Reshaping a nanobody against a VRR-NUC domain protein

The surface covered by this nanobody lay mainly along a helix near the start of the target chain, where leucines and a tyrosine sit among glutamines and lysines. The target was a bacterial VRR-NUC domain-containing protein, or possibly one domain of it. All structures and binding changes described here were computed, not observed.

Target sequence: MRERDIQALIKQYLQLKGWFVVKIHQSLGSYRGIADLYALKDGEHVWIEVKTPKGRTSKYQERFKEEIESHGGRYIVARGIEDLQKAGL

Starting nanobody: QVQLVESGGGLVQPGGRLRLSCAASGFTSNMILMQWYRQSPGTERELVAAILTALGLTDYGDSVKGRFTISRDNAKTTVYLEMNSLKPEDTATYYCSALVGDDRYWGRGTQVTVSS

Modelled complex:
Amino acid sequence: MRERDIQALIKQYLQLKGWFVVKIHQSLGSYRGIADLYALKDGEHVWIEVKTPKGRTSKYQERFKEEIESHGGRYIVARGIEDLQKAGL
Amino acid sequence: QVQLVESGGGLVQPGGRLRLSCAASGFTSNMILMQWYRQSPGTERELVAAILTALGLTDYGDSVKGRFTISRDNAKTTVYLEMNSLKPEDTATYYCSALVGDDRYWGRGTQVTVSS
């Protein structure tokens, strides 16, 4: 399954669970390592980095994660719906 | 052209059961969130049940949990709502909806009336 297919699946799962989901389109002006998806429900915010089963996070993605978490944000690396379920989503 | 066609509504006594169908056509994606909404006069539209047609994953509104079941056919082009233990407060127009990405589509609705 391609990463974009996994991303679409994750978006739909979050929509099923009532989240408002925004796809982040990375460009030259974007924060380096920004996550693929942002989700909002009842004031809760979650950043989701989507990976294939064997995909690894880059140093830039790890730095973005650290910035989000150090500011009290929630960041999840998801390779499928199971990762969201394990995180309580 | 995208179309959603509901059927199976009717008049039923309290405690009865009905099965609604929603036939979907004209979609170019298998990644469809299919939903049933309902609305009574003077109220807001209420989400009843949802299914991701590709995977069969479901979710339900609190008021119908345990009584209603959403499902799909093998071709994943028709979704069903099995309604059991029907109550007068379930009386409403039931609408089929599809969400593909950010695009939402609606059917015309089918009437369900639960009355003695």
């Amino acid at each position: 399954m391609r990463e974009r297919d996994i991303q679409a699946l994750i978006k739909q799962y979050l929509q099923l669970k009532g989240w408002f989901v925004v796809k982040i389109h990375q460009s030259l002006g974007s924060y380096r390592g920004i996550a693929d998806l942002y989700a909002l429900k009842d004031g809760e915010h979650v950043w989701i980095e989507v990976k294939t089963p064997k995909g690894r996070t880059s140093k830039y993605q790890e730095r973005f994660k650290e910035e989000i978490e150090s500011h009290g944000g929630r960041y999840i690396v998801a390779r499928g719906i199971e990762d969201l379920q394990k995180a309580g989503l | 052209q995208v179309q959603l066609v509901e059927s199976g509504g009717g008049l039923v006594q309290p405690g009865g059961r009905l099965r609604l169908s929603c036939a979907a056509s004209g979609f170019t994606s298998n990644m469809i969130l299919m939903q049933w909404y309902r609305q009574s006069p003077g109220t807001e539209r209420e989400l009843v049940a949802a299914i991701l047609t590709a995977l069969g994953l479901t979710d339900y509104g609190d008021s119908v949990k345990g009584r209603f079941t959403i499902s799909r056919d093998n071709a994943k082009t028709t979704v069903y709502l099995e309604m059991n233990s029907l109550k007068p407060e379930d009386t409403a127009t039931y609408y089929c909806s599809a969400l593909v990405g950010d695009d939402r589509y609606w059917g015309r609705g089918t009437q369900v009336t639960v009355s003695s």

Each design was made from the best one so far, called the working design, and compared with it.

The first design carried M31Q/L99N. In CDR1, M31 had rested on target L9 and made a backbone hydrogen bond to Q12, while L99 in CDR3 lay against target Q15. With both mutations in place, the target was predicted to be engaged less well. No reliable pose emerged, but two polar amides may have packed less effectively than the hydrophobic side chains they replaced.

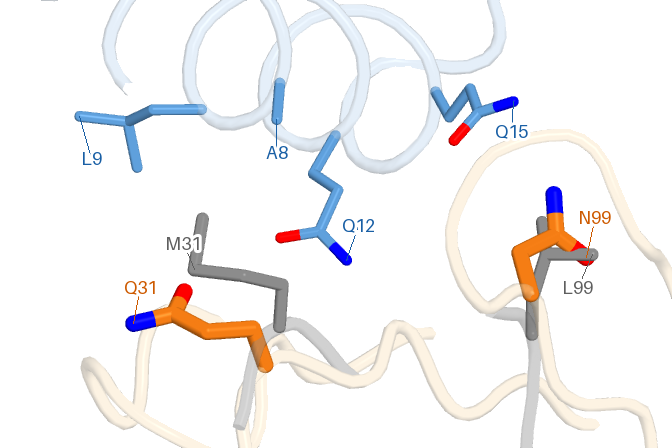
M31Q/L99N near target L9, Q12 and Q15, with old side chains gray, new ones orange and target residues blue. The close-ups each come from a single predicted structure, whose polar contacts are dashed; only those that persist from model to model count as bonds in the text.

A50V/D102Y changed a CDR2 alanine that grazed target L16 and a CDR3 aspartate that formed a salt bridge with target K11. Following these mutations, the binder was expected to bind far less tightly. Its placement was uncertain. Losing the charge pair was a plausible cause, though crowding by valine could also have contributed.

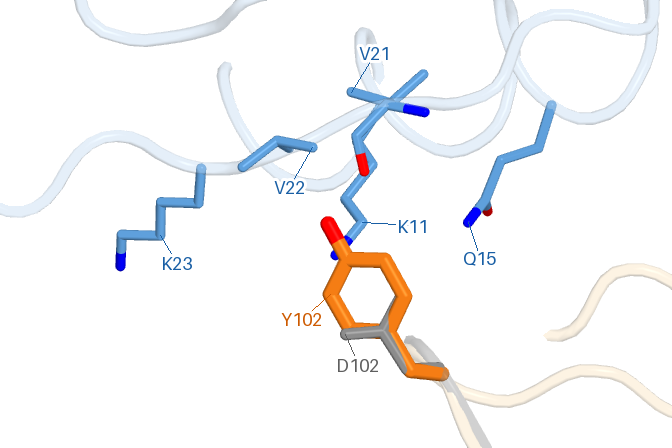
D102Y laid onto the earlier pose, near target K11, Q15 and K23.

L33G/L52T/D59N/G101L spanned all three CDRs. Binder L33, L52 and D59 had all packed against target L16, with L33 also reaching Q15 and L52 reaching Q12. G101 had made a backbone hydrogen bond to target Q15. The set left a much weaker predicted binder with no dependable pose, perhaps because removing two leucines stripped hydrophobic cover from the helix.

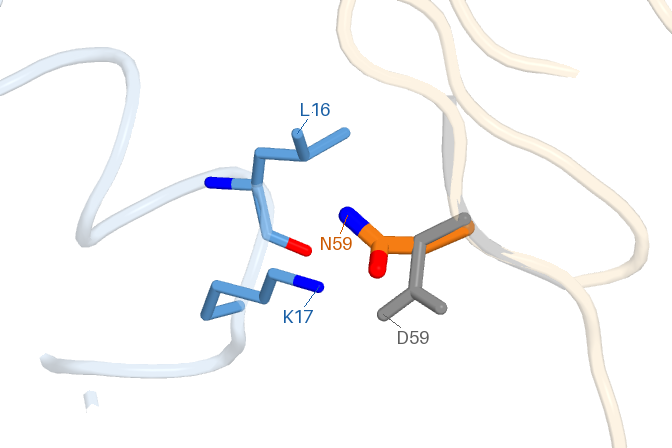
D59N laid onto the earlier pose, beside target L16 and K17.

L33F/L52F changed only the two leucines that shared target L16. Predicted binding was sharply reduced, and the complex could not be modelled with confidence. Phenylalanine is also hydrophobic, so the trouble probably lay in fitting two rigid rings against the helix.

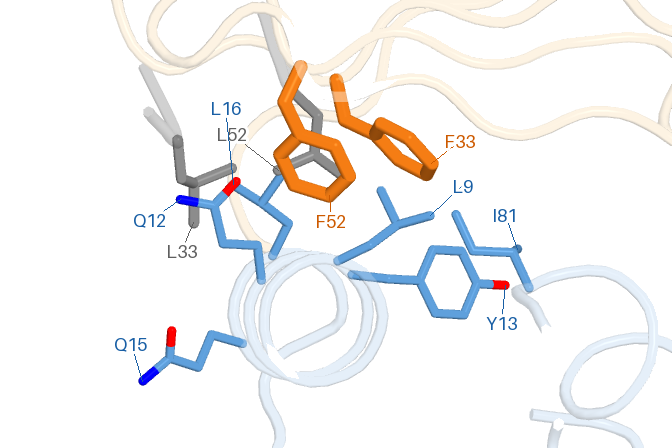
L33F/L52F around target Q12, Y13, Q15 and L16.

D59G/G101A removed the side chain lying on target L16 and added a methyl group to the glycine bonded to target Q15. What it produced was far weaker computed binding, without a trustworthy pose. Lost packing or a looser CDR2 might have been responsible.

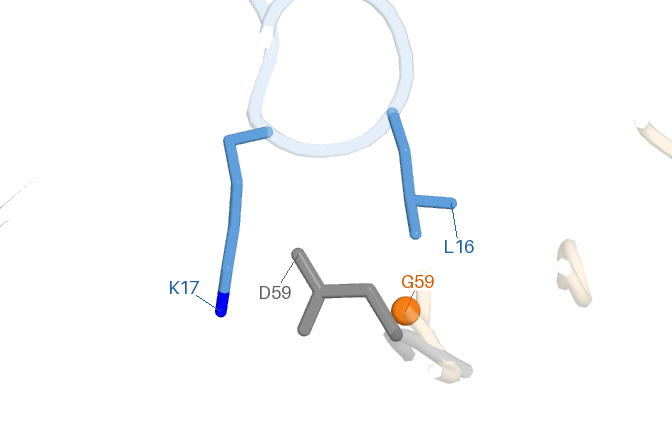
D59G beside target L16 and K17.

D59W/G101S revisited the same contacts with target L16 and Q15. With this pair in place, modelled engagement was far worse, and the pose again unresolved. Three designs now hinted that D59 mattered, but each had also changed position 101. The starting nanobody remained the working design.

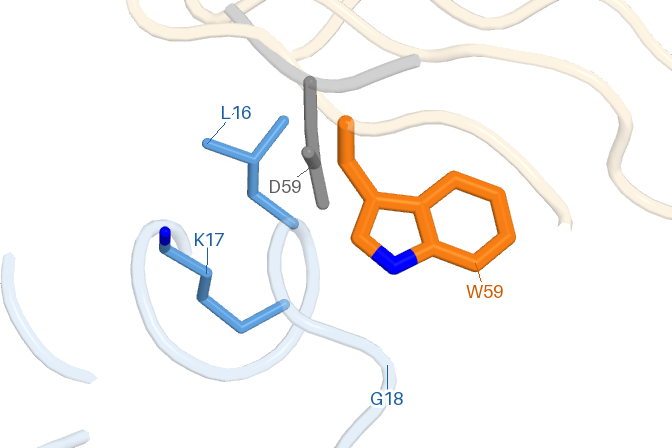
D59W beside target L16, K17 and G18.

M31S/G101D shortened the residue touching target L9 and Q12 and put an acid at the glycine bonded to Q15. Following this change, the binder was predicted to bind more tightly, and it became the working design. S31 gave up the L9 packing but kept the backbone bond to Q12 and added another hydrogen bond to it. D101 only brushed target K11 and Q15. Either the new bond or negative charge near the lysine could have helped, and glycine was evidently dispensable at 101.

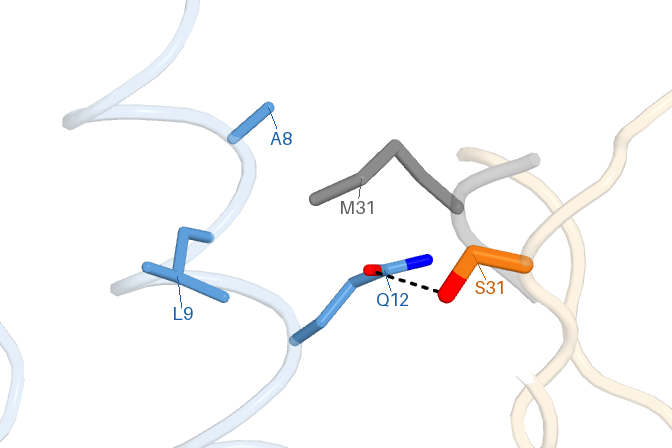
M31S near target A8, L9 and Q12.

In L33I/I51V/L57I/D101Y, binder L33 had packed against target Q15 and L16, and L57 against Y13 and L16. I51 had skimmed target L16, and D101 target K11 and Q15. These mutations left a weaker predicted binder and were dropped. I33 gained target Q12 and A50 settled on L16, but I57 lost Y13 and Y101 only grazed Q15. The S31 backbone bond and the D59 packing also vanished, suggesting an unfavorable shift of the whole interface.

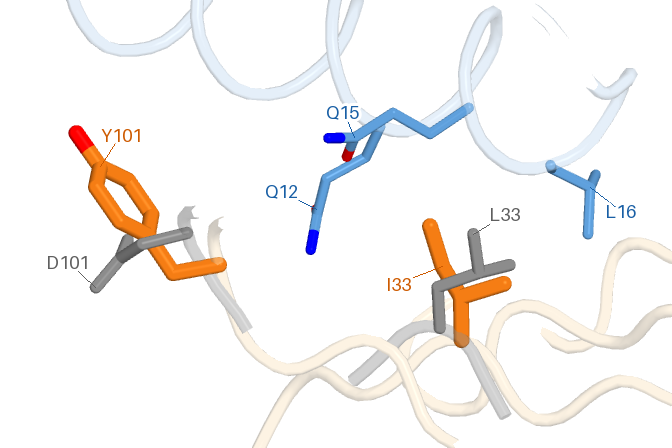
L33I/D101Y near target Q12, Q15 and L16.

L33I/L99D altered two leucines that met target Q15, the first also covering L16. Computed binding was reduced, and the working design stood. I33 held only Q15, while D99 made no lasting contact. A short, charged side chain was probably a poor substitute at 99, although the lost L16 contact offered another explanation.

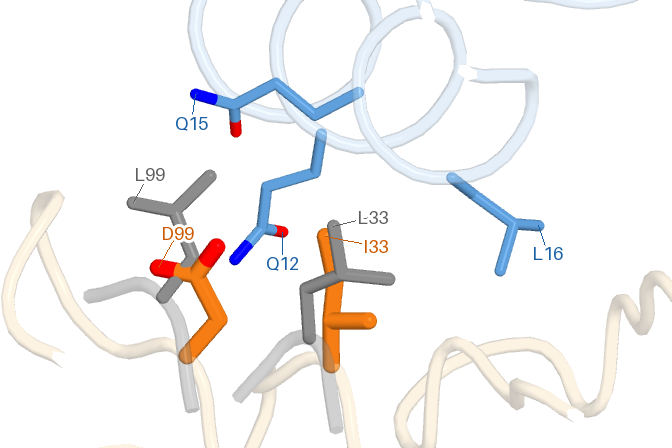
L33I/L99D near target Q12, Q15 and L16.

Q35Y replaced a CDR1 glutamine in faint contact with target Q15. What it produced was tighter predicted binding, so it was carried forward. Y35 itself still hardly reached Q15, but binder L33 gained packing on target Q12, and D102 a hydrogen bond to Q15. The benefit therefore seemed indirect.

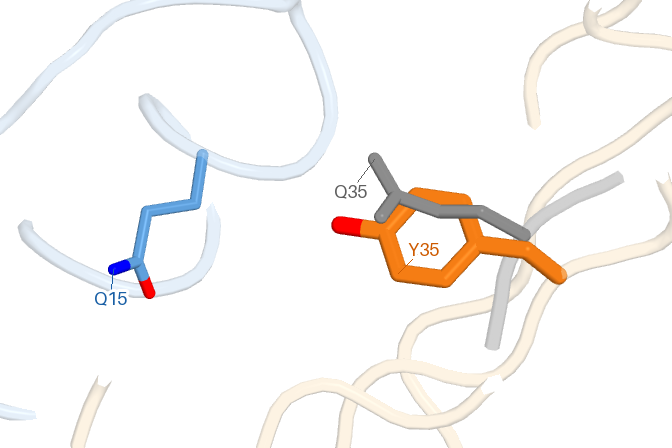
Q35Y beside target Q15.

L33P/D102S changed the leucine now spanning target Q12, Q15 and L16 and the aspartate bonded to K11 and Q15. With these in place, the target was expected to be engaged far less well, and neither was kept. No firm pose was found. Proline may have distorted CDR1, and serine could not have preserved the salt bridge.

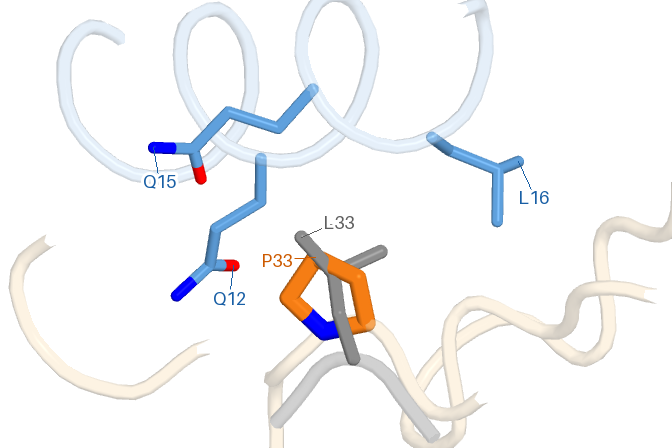
L33P near target Q12, Q15 and L16.

In L52I/L57I/T58S/L99R, the leucines at 52, 57 and 99 had rested on target Q12, Y13 and Q15 respectively, and T58 had grazed L16. Following these mutations, the binder was modelled to bind more tightly, and all four entered the working design. I52 reached target Q12, Y13 and L16, while the other three kept their predecessors' contacts. Binder A50 gained packing on target L16 and L55 on I81, though D102 lost its bond to Q15. A closer fit of CDR2 was a likely reason, but no mutation was tested alone.

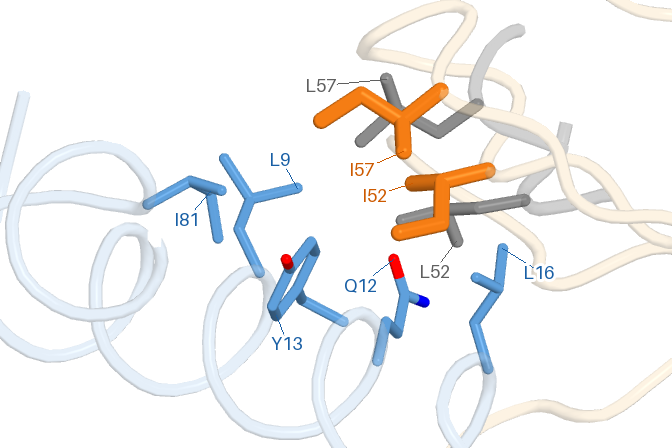
L52I/L57I among target L9, Q12, Y13, L16 and I81.

Y35Q/L55V restored glutamine where tyrosine had skimmed target Q15 and shortened a CDR2 leucine lying on target L9 and I81. This left a stronger predicted binder, which became the working design. Q35 had no stable contact, and V55 kept only L9. These contacts did not explain the gain.

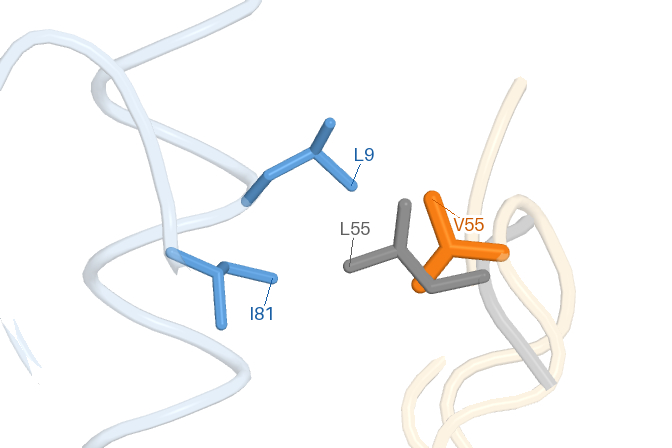
L55V beside target L9 and I81.

I32L/I57V changed a CDR1 residue at the edge of target Q12 and trimmed one that now packed against target Y13 and I81. Predicted binding was about unchanged, and the working design was retained. L32 stayed peripheral and V57 held Y13 alone, suggesting that the I81 contact contributed little.

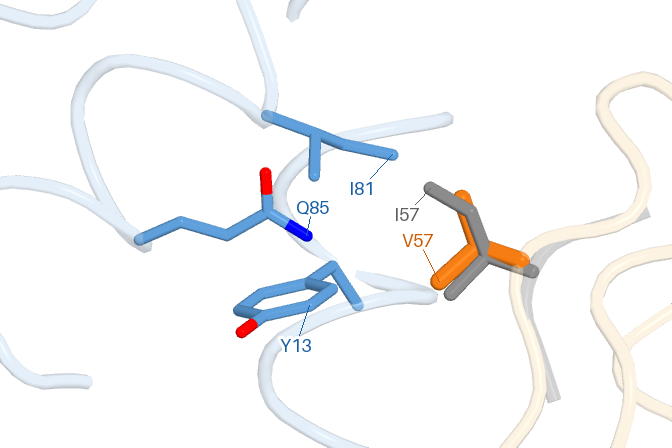
I57V near target Y13, I81 and Q85.

I52W enlarged the residue nestled among target Q12, Y13 and L16. What it produced was far weaker computed binding, and it was discarded. There was no reliable structure to inspect, but this lone mutation suggested that the site had no room for an indole ring.

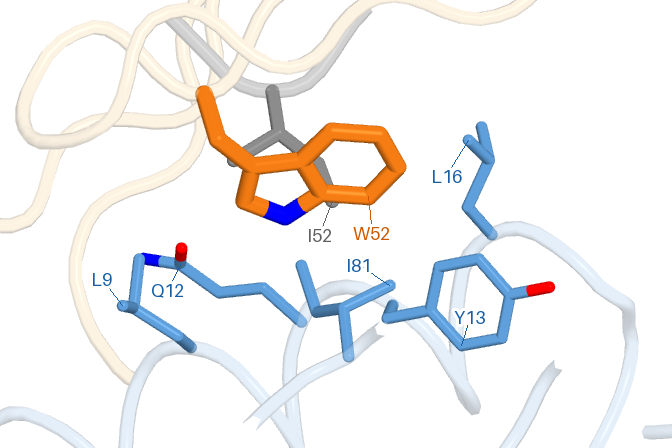
I52W among target L9, Q12, Y13, L16 and I81.

L33E/R99Y replaced the leucine on target Q15 and L16 and the arginine alongside Q15. With both in place, predicted engagement was far worse, and neither was adopted. The pose was undetermined, though burying a carboxylate against L16 would probably have been costly.

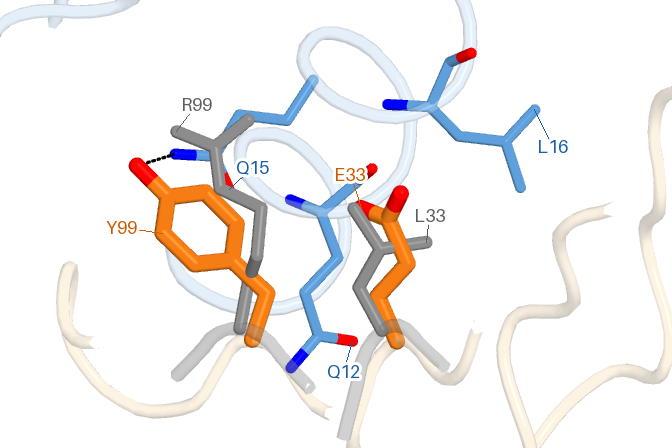
L33E/R99Y near target Q12, Q15 and L16.

I32N/I52L/I57L/S58A returned leucine to the two positions covering target Q12, Y13, L16 and I81, and changed two residues that lightly touched Q12 and L16. Following this, the binder was expected to bind far less tightly and was set aside. L52 kept the same partners and L33 gained target Q12, but L57 lost I81 and A58 had no persistent contact. In CDR3, R99 left target Q15, and D101 lost a salt bridge it had by then formed with K11. The changes may thus have unseated a loop that was not itself mutated.

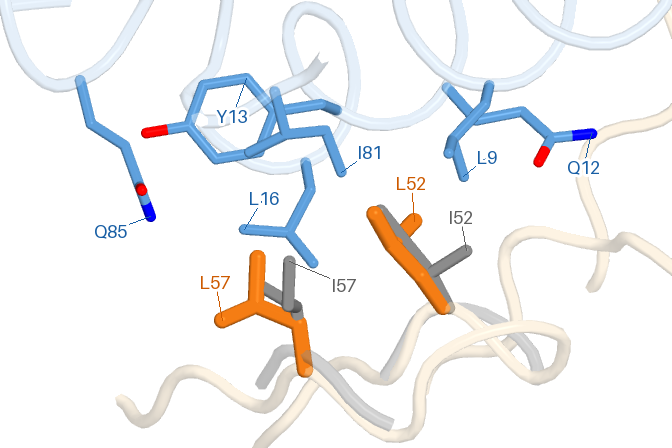
I52L/I57L among target Q12, Y13, L16 and I81.

The best design overall was the one reached with Y35Q/L55V. It differed from the start by M31S/L52I/L55V/L57I/T58S/L99R/G101D, had a confidently modelled interface, and was predicted to bind far better than the original.

Final nanobody: QVQLVESGGGLVQPGGRLRLSCAASGFTSNSILMQWYRQSPGTERELVAAIITAVGISDYGDSVKGRFTISRDNAKTTVYLEMNSLKPEDTATYYCSARVDDDRYWGRGTQVTVSS

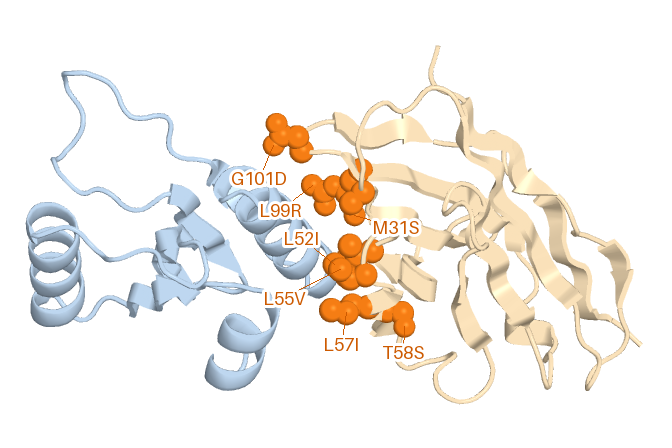
The final complex, with the target pale blue, the binder pale orange and side chains that differ from the start as orange spheres.

The predictions favored a binder that covered target L9, Y13 and L16 with modestly sized aliphatic side chains, here L33, A50, I52, V55 and I57. Around this core they favored a small hydrogen-bonding residue at 31 for target Q12, and a side chain at 99 long enough to lie against target Q15. Acids matched the target's lysines in the final model: D59 with K17, D101 with K11 and K23, and D102 with K11.

The clearest thing to avoid was a bulky aromatic at 52. Designs that replaced L33, D59 or D102, or put a short polar residue at 99, were also consistently predicted to bind less well, though those mutations always came with others.